# An antibody Fv against a TrmB family regulator

An arginine in a loop of the target met both chains of the starting antibody, pairing with a light-chain glutamate and lying against heavy CDR3. The target was a TrmB family transcriptional regulator from the DPANN group, possibly a single domain of it. All structures and binding changes here were computed by a model, and none was measured.

Target sequence: MSLNPYERAILSVLLNSRRSLTTGEIAERSRISWNTAEKYLKYLMERGWVKRSQWGSRYYWKAIVKHRY

Starting Fv: VH: QVQLVQSGAEVKKPGASVKVSCKASGYTFTDYSIHWVRQAPGQGLEWMGTIHPLYDITNYAQKFQGRVSMTRDTSTSTVYMELSSLRYEDTAVYYCARLDYEDDEDDFYRKFKGLGYWGQGTLVTVSS VL: QSVLTQPASVSGSPGQSITISCTGTSSNIGADDYVSWYQQHPGKAPKLMIYEVSERASGVSSRFSGSKSGNTASLTISGLQAEDEADYYCFSKATGPTQVFGGGTKLTVL

Predicted starting complex, target first:
């Protein structure tokens, strides 16, 4: 299990947030571009470390902290 | 029952390093972050940092950046806090504590429920 | 110096109510409900009393209550008892992903 610096920055933001965040909010708080944030959020989602939900017309992201089998 | 058991007291010289362990039991180790808090004699509580053992993600208070390292061993359910370049003012009791949380039913919010479980503390004395 | 300001000491008589304040900023106490309170007796580890501003931790007496207004959180202890004599700390956000305790308040029961 290996996380690059972008993935670590994104997960740190999400692990410390009391609510789900948009890609733009994650990008701003992680100090990376929107495109970089979206790219690595999708990689993290493919590996099961974050999930995406839709609220209204926008997508929101949350770190997965408990794995259920 | 959740339990955090820390390593024993240590005496160190200025300039040395100390590594304190915190062994967790009674819960799924990787589900919760562990925070380190210290307290110098007669002083208040000072937050040092946190580690989330699932991701090995750490965050340190600015005061300790460059001197503190938090690590974990998932096979023994143990976290470690190492403080280097020790000074006399690093004499303190060092605590580990688990940050509890609860996700809401929509899974949109995460309610942080505070540091509910604490280790017994480890006295580190820095003395020449 | 902590970004969360508490009075250094507070005193009260048995049976009275007292309030301990914790003043921060719109970036921490004023931003959301990530506020908790800890009681510490001499020689012991801290004990979680209140989380999320006003939620009592399991097993904590209803004599303990929490609230906030603007940038100030408050812990209120009613019906003071001798065993309430302890140090009390608030805890919340600091900068970014970091966190911080208030400076602590010594409660003396006279």
């Amino acid at each position: 299990m290996s996380l690059n610096p972008y993935e670590r920055a994104i997960l740190s933001v999400l692990l410390n947030s009391r609510r789900s965040l948009t890609t733009g909010e994650i990008a701003e708080r992680s100090r990376i571009s929107w495109n970089t944030a979206e790219k690595y959020l999708k990689y993290l989602m493919e590996r099961g470390w974050v999930k995406r939900s839709q609220w209204g017309s926008r997508y929101y992201w949350k770190a997965i902290v408990k794995h259920r089998y | 029952q959740v339990q955090l058991v820390q390593s024993g007291a240590e005496v160190k010289k200025p300039g040395a390093s100390v590594k304190v362990s915190c062994k967790a039991s009674g819960y799924t180790f990787t589900d919760y972050s562990i925070h380190w808090v210290r307290q110098a004699p007669g002083q208040g509580l000072e937050w040092m940092g946190t580690i989330h053992p699932l991701y090995d993600i750490t965050n340190y208070a600015q005061k300790f950046q460059g001197r503190v390292s938090m690590t974990r061993d998932t096979s023994t359910s143990t976290v470690y806090m190492e403080l280097s370049s020790l000074r006399y003012e690093d004499t303190a009791v060092y605590y580990c504590a688990r940050l509890d949380y609860e996700d809401d039913e929509d899974d949109f919010y995460r309610k942080f429920k505070g540091l509910g479980y604490w280790g017994q503390g480890t006295l580190v004395t820095v003395s020449s | 110096q902590s970004v969360l300001t508490q009075p250094a000491s507070v005193s009260g008589s048995p049976g009275q109510s007292i309030t301990i304040s914790c003043t921060g900023t719109s970036s921490n106490i004023g931003a959301d409900d990530y506020v908790s309170w800890y009681q510490q007796h001499p020689g012991k580890a801290p004990k979680l009393m209140i989380y999320e501003v006003s939620e009592r931790a399991s097993g904590v007496s209803s004599r303990f209550s929490g609230s906030k207004s603007g940038n100030t959180a408050s812990l209120t202890i009613s019906g003071l008892q001798a065993e309430d004599e302890a140090d009390y700390y608030c805890f919340s956000k600091a900068t970014g992903p970091t966190q911080v305790f208030g400076g602590g308040t010594k409660l003396t029961v006279l």

Residues are numbered sequentially along each chain, and antibody positions are marked heavy or light. Each design was made from, and compared with, the best one so far, called the reference.

## Heavy CDR1 and CDR3

The first design carried heavy Y32M, replacing a CDR1 tyrosine that hydrogen-bonded to target K66. Predicted binding was essentially unchanged, and the starting Fv remained the reference. Methionine only grazed K66, and heavy Y101 also lost contact with it, suggesting that these contacts contributed little.

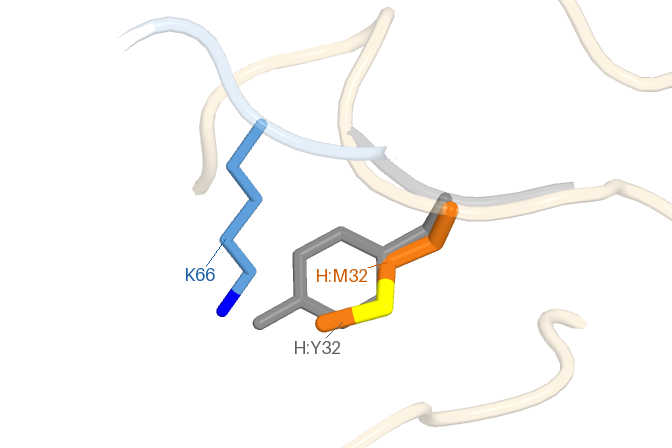
Heavy Y32M beside target K66, with the old side chain gray, the new one orange and target residues blue. Only one of the repeated predictions is pictured each time, with dashes for its possible hydrogen bonds; the text follows the consensus of the predictions, so the two can differ.

Heavy F108V altered a CDR3 residue that lay against target R19, S20, W55 and Y60 and hydrogen-bonded to S20 through its backbone. The design came out far behind in the prediction. Valine kept one backbone bond to S20 and the W55 contact, while heavy D107 and Y109 lost backbone bonds to target K62. The ring probably both filled this surface and positioned the loop.

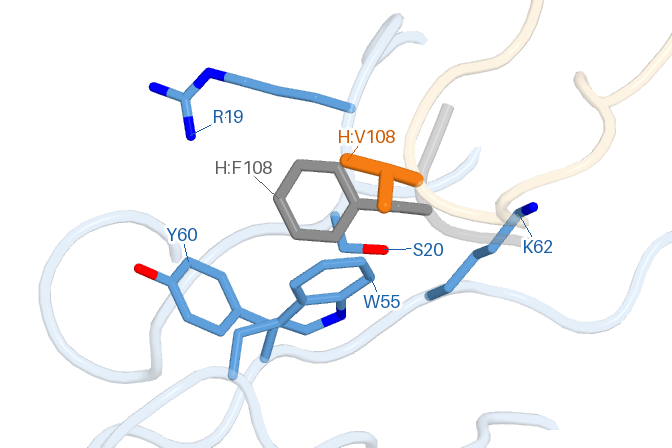
Heavy F108V with target R19, S20, W55, Y60 and K62.

## Around target R18 and V65

Light D33E lengthened a CDR1 acid that only brushed target R18. The predicted effect was neutral, so D33 stayed. Glutamate made no closer contact: opposite charge alone did not produce a salt bridge.

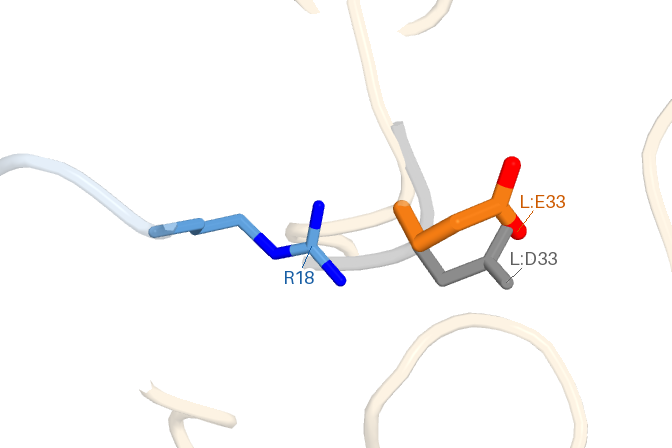
Light D33E near target R18.

In heavy CDR2, L54R replaced a leucine resting on target V65 and H67. The design tied with the reference in the prediction and was set aside. Arginine exchanged that packing for a hydrogen bond to the V65 backbone, apparently an even trade.

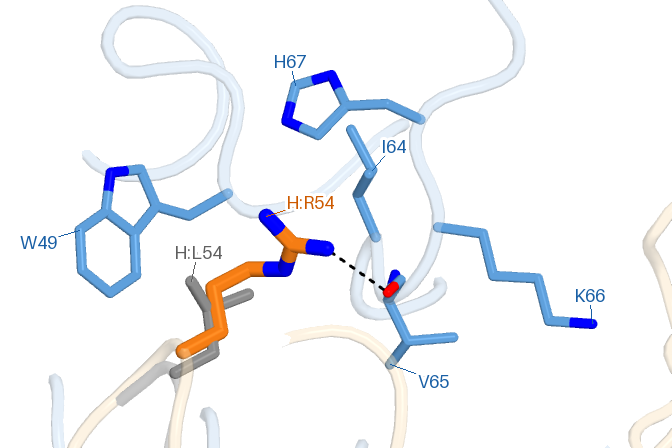
Heavy L54R with target W49, V65 and H67.

Light Y34G removed a CDR1 ring that had only marginal contact with target R18. Predicted binding held steady, and the tyrosine was retained. Glycine was similarly peripheral, so in this reference there seemed to be little to lose.

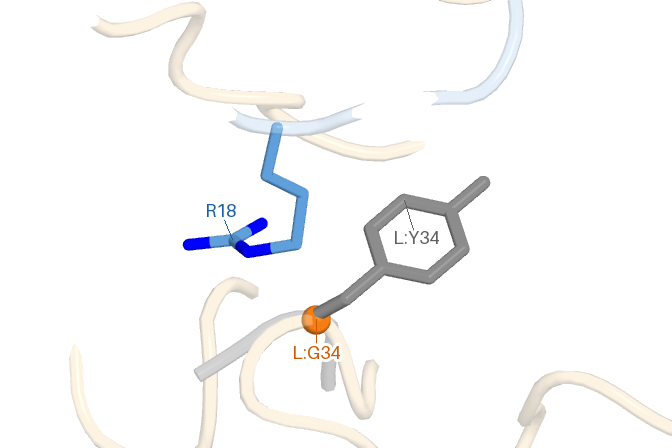
Light Y34G near target R18.

Heavy R110Y changed a CDR3 arginine that shared a backbone hydrogen bond with target R18, bonded to the A63 backbone, and lay along V65 and K62 despite the lysine's like charge. The predicted effect was strongly negative. The model could not place this design reliably, so its contacts offered no explanation. A rigid ring may be unable to copy arginine's reach and hydrogen bonding.

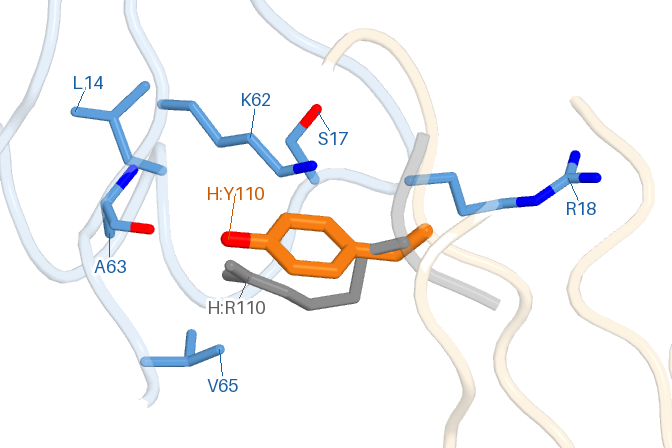
Heavy R110Y with target R18, K62, A63 and V65.

Nearby, heavy F112W enlarged a ring that sat against target N16, S17 and R18. This design was expected to be a stronger binder and became the reference. Tryptophan contacted N16 and R18; elsewhere, heavy D107 gained packing on target K51 and heavy N59 lost its bond to target S12. The broader indole may have covered the arginine and asparagine better, though the contacts did not establish this.

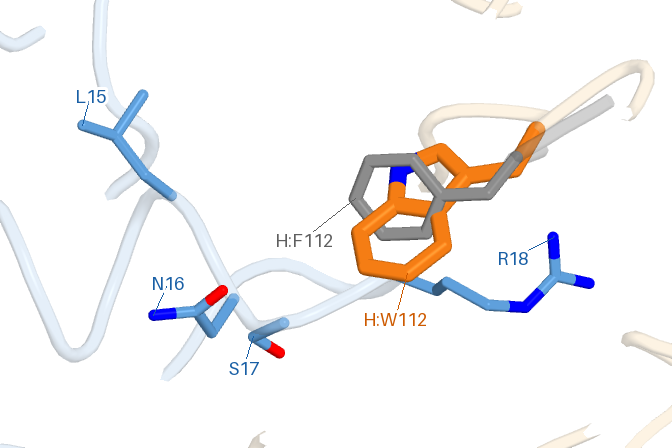
Heavy F112W with target N16, S17 and R18.

Light Y34I revisited the CDR1 tyrosine, which in the new reference did rest on target R18. The design came out behind in the prediction. Isoleucine also touched R18, and light K93 gained contacts with target N16, so lost contacts did not explain the result. Since glycine had been tolerated earlier, either the ring mattered only once it met R18, or a branched side chain fitted poorly.

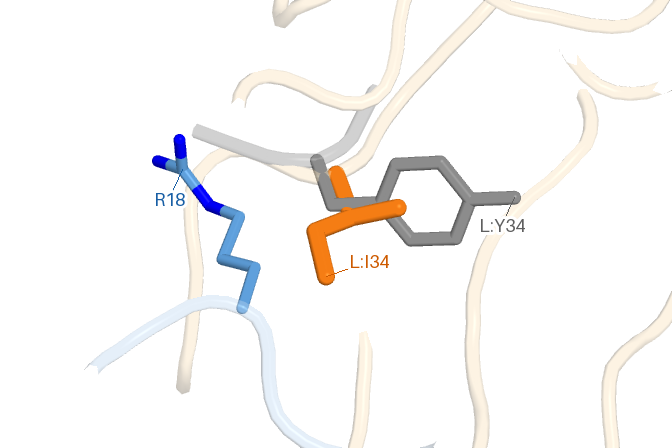
Light Y34I beside target R18.

## The target helix and the neighbouring loops

Heavy I57Q put a polar amide in place of a CDR2 isoleucine nestled against L11, S12 and L15 of a target helix. A much weaker binder was predicted. Glutamine kept S12 and L15 but lost L11. This leucine-rich patch probably required a nonpolar partner, since burying an amide without hydrogen bonds is costly.

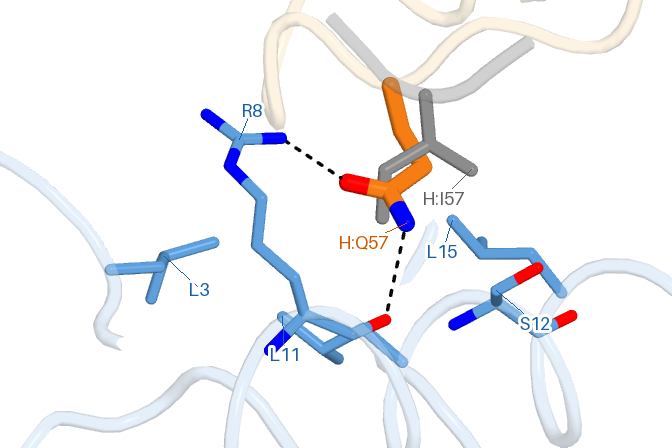
Heavy I57Q with target L11, S12 and L15.

Heavy Y101E replaced a CDR3 tyrosine that leaned on target V65. The prediction showed no clear change, and the reference stood. The new residue hydrogen-bonded through backbone to target K66, while the salt bridge to target K51 passed from heavy D107 to heavy D106. Gains and losses appeared to cancel.

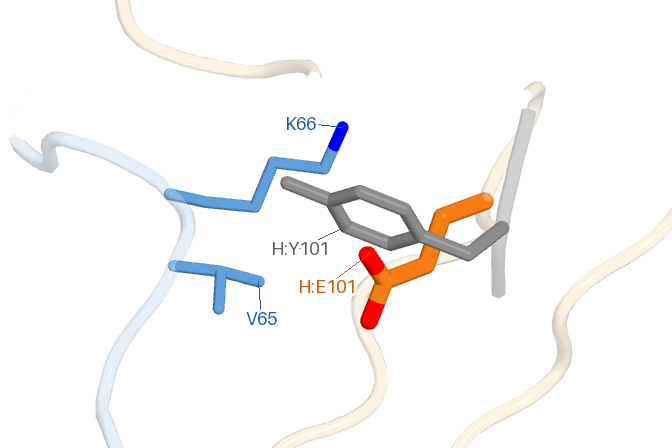
Heavy Y101E with target V65 and K66.

Heavy Y109F took the hydroxyl from a CDR3 tyrosine that contacted target R18 and R19 and made a backbone hydrogen bond with K62. The predicted effect was negative. Only the R19 contact survived, and heavy D107 lost its packing on target K51. The hydroxyl may have helped hold the ring, and with it the loop, against the arginines.

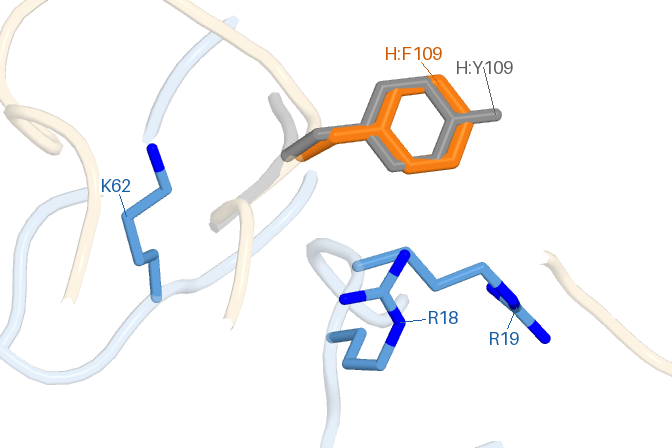
Heavy Y109F with target R18, R19 and K62.

Heavy H52W changed a CDR2 histidine that touched target L15. The design came out ahead in the prediction and took over as the reference, carrying F112W with it. Tryptophan kept L15 and also reached target V65, so the larger, less polar ring probably helped by spanning two hydrophobic residues.

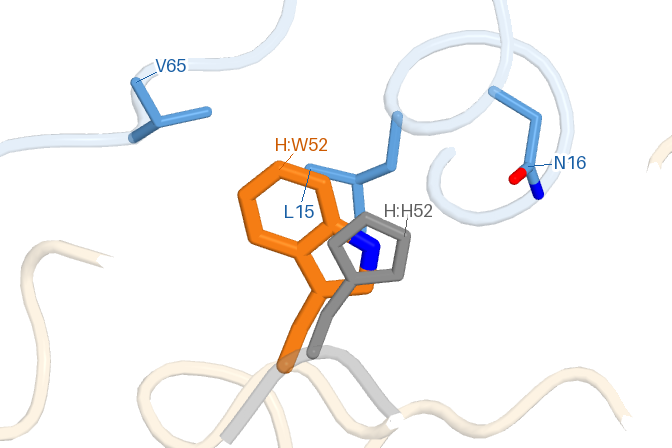
Heavy H52W with target L15, N16 and V65.

## The light-chain edge and the heavy loops

Light E52Q removed the charge from a CDR2 glutamate salt-bridged to target R18. The result was expected to be a weaker binder. Glutamine scarcely met R18, and light D32 lost its salt bridge to the same arginine. Because the two side chains are similar in size, charge was the likely cause.

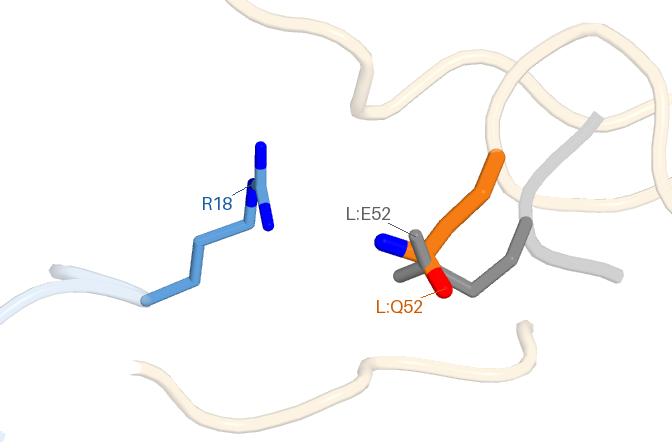
Light E52Q beside target R18.

Heavy L54F returned to the leucine lying on target V65 and H67. The predicted effect was positive, and the mutation joined H52W and F112W in a new reference. Phenylalanine left V65 and settled against target M1, W49 and H67. Heavy Y55 gained a hydrogen bond to H67 and heavy I57 reached target L3, while heavy Y32 let go of target K66. An aromatic ring seemed to suit these neighbours better than either leucine or arginine.

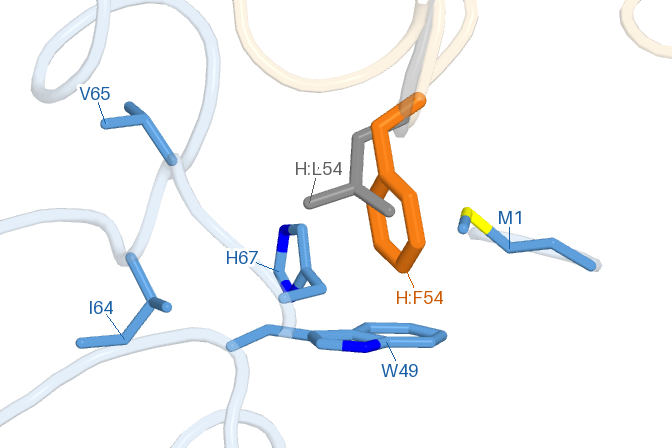
Heavy L54F with target M1, W49, V65 and H67.

Light P97N replaced a CDR3 proline touching target N16. The prediction did not separate the two designs, so proline stayed. Asparagine made the same contact without adding a hydrogen bond, which suggested a permissive position.

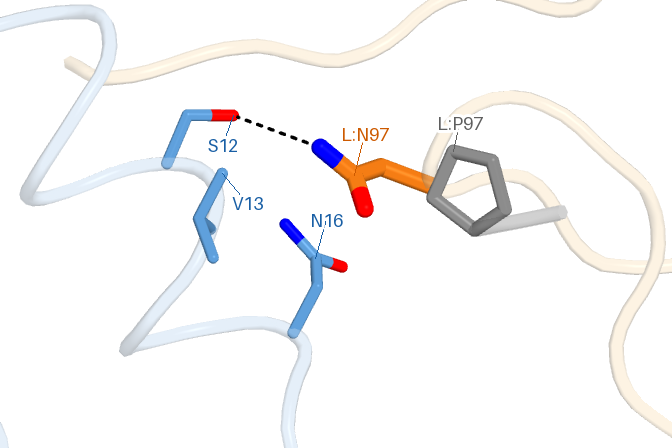
Light P97N with target S12, V13 and N16.

Heavy Y101L shortened the tyrosine that now rested on target V65 and K66. This design drew level in the prediction and was not adopted. Leucine hardly reached either residue, heavy Y32 regained K66, and heavy F108 lost packing on target S20. Together with the glutamate result, this implied that the ring was dispensable.

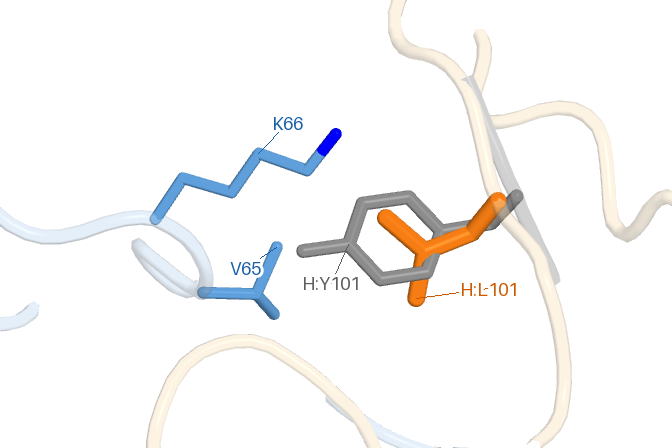
Heavy Y101L with target V65 and K66.

Heavy K113L changed a CDR3 lysine with no lasting target contact. Predicted binding stayed about the same, and the reference was kept. Leucine made no stable contact either, probably leaving the interface indifferent to the lost charge.

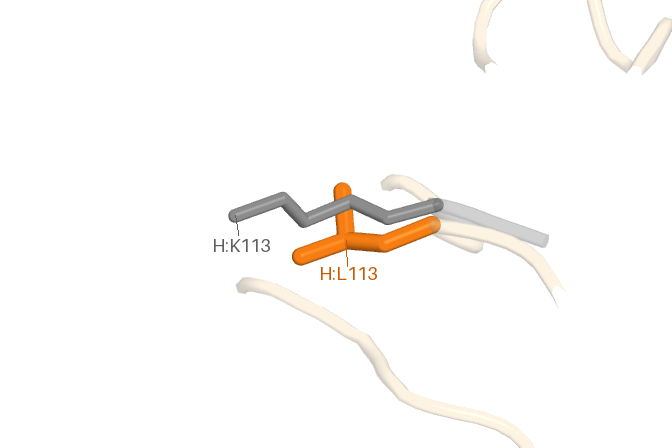
Heavy K113L, with no target residue close enough to be drawn.

## The whole interface

The best design overall carried heavy H52W+L54F+F112W, with the light chain unchanged. It came out far ahead of the starting Fv in the prediction, and its interface was modelled with confidence.

Final Fv: VH: QVQLVQSGAEVKKPGASVKVSCKASGYTFTDYSIHWVRQAPGQGLEWMGTIWPFYDITNYAQKFQGRVSMTRDTSTSTVYMELSSLRYEDTAVYYCARLDYEDDEDDFYRKWKGLGYWGQGTLVTVSS VL: QSVLTQPASVSGSPGQSITISCTGTSSNIGADDYVSWYQQHPGKAPKLMIYEVSERASGVSSRFSGSKSGNTASLTISGLQAEDEADYYCFSKATGPTQVFGGGTKLTVL

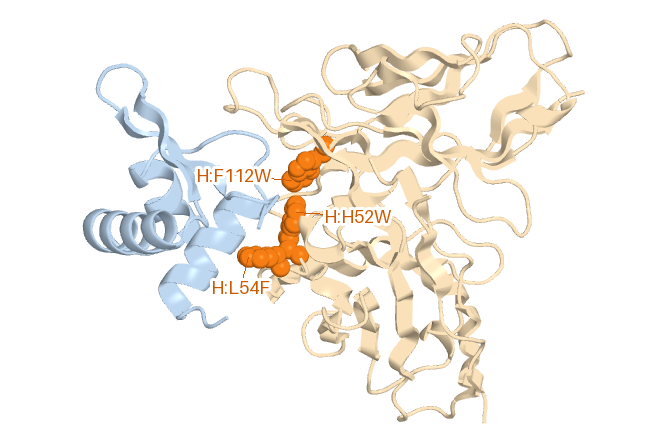
The final complex, with the target pale blue, the antibody pale orange and the side chains that differ from the start as orange spheres.

The predictions favored large nonpolar side chains in heavy CDR2: tryptophan at 52 across target L15 and V65, phenylalanine at 54 against M1, W49 and H67, and isoleucine at 57 on the helix. Heavy Y55 also made extensive contacts there, but was never varied.

In heavy CDR3, they favored F108 beside target S20 and Y60, Y109 with its hydroxyl near R18 and R19, R110 reaching the A63 backbone, and W112 over N16 and R18. Acids met the target's positive charges: light E52 and D32 paired with R18, heavy D103 with K62, and heavy D107 with K51 and K62, although of these only E52 was tested. Heavy 32, 101 and 113 and light 33 and 97 tolerated the substitutions tried.

By the same predictions, a binder should avoid a polar amide at heavy 57, a small side chain at heavy 108, tyrosine at heavy 110 and isoleucine at light 34. It should also keep the hydroxyl of heavy Y109 and the negative charge that light E52 offers to target R18.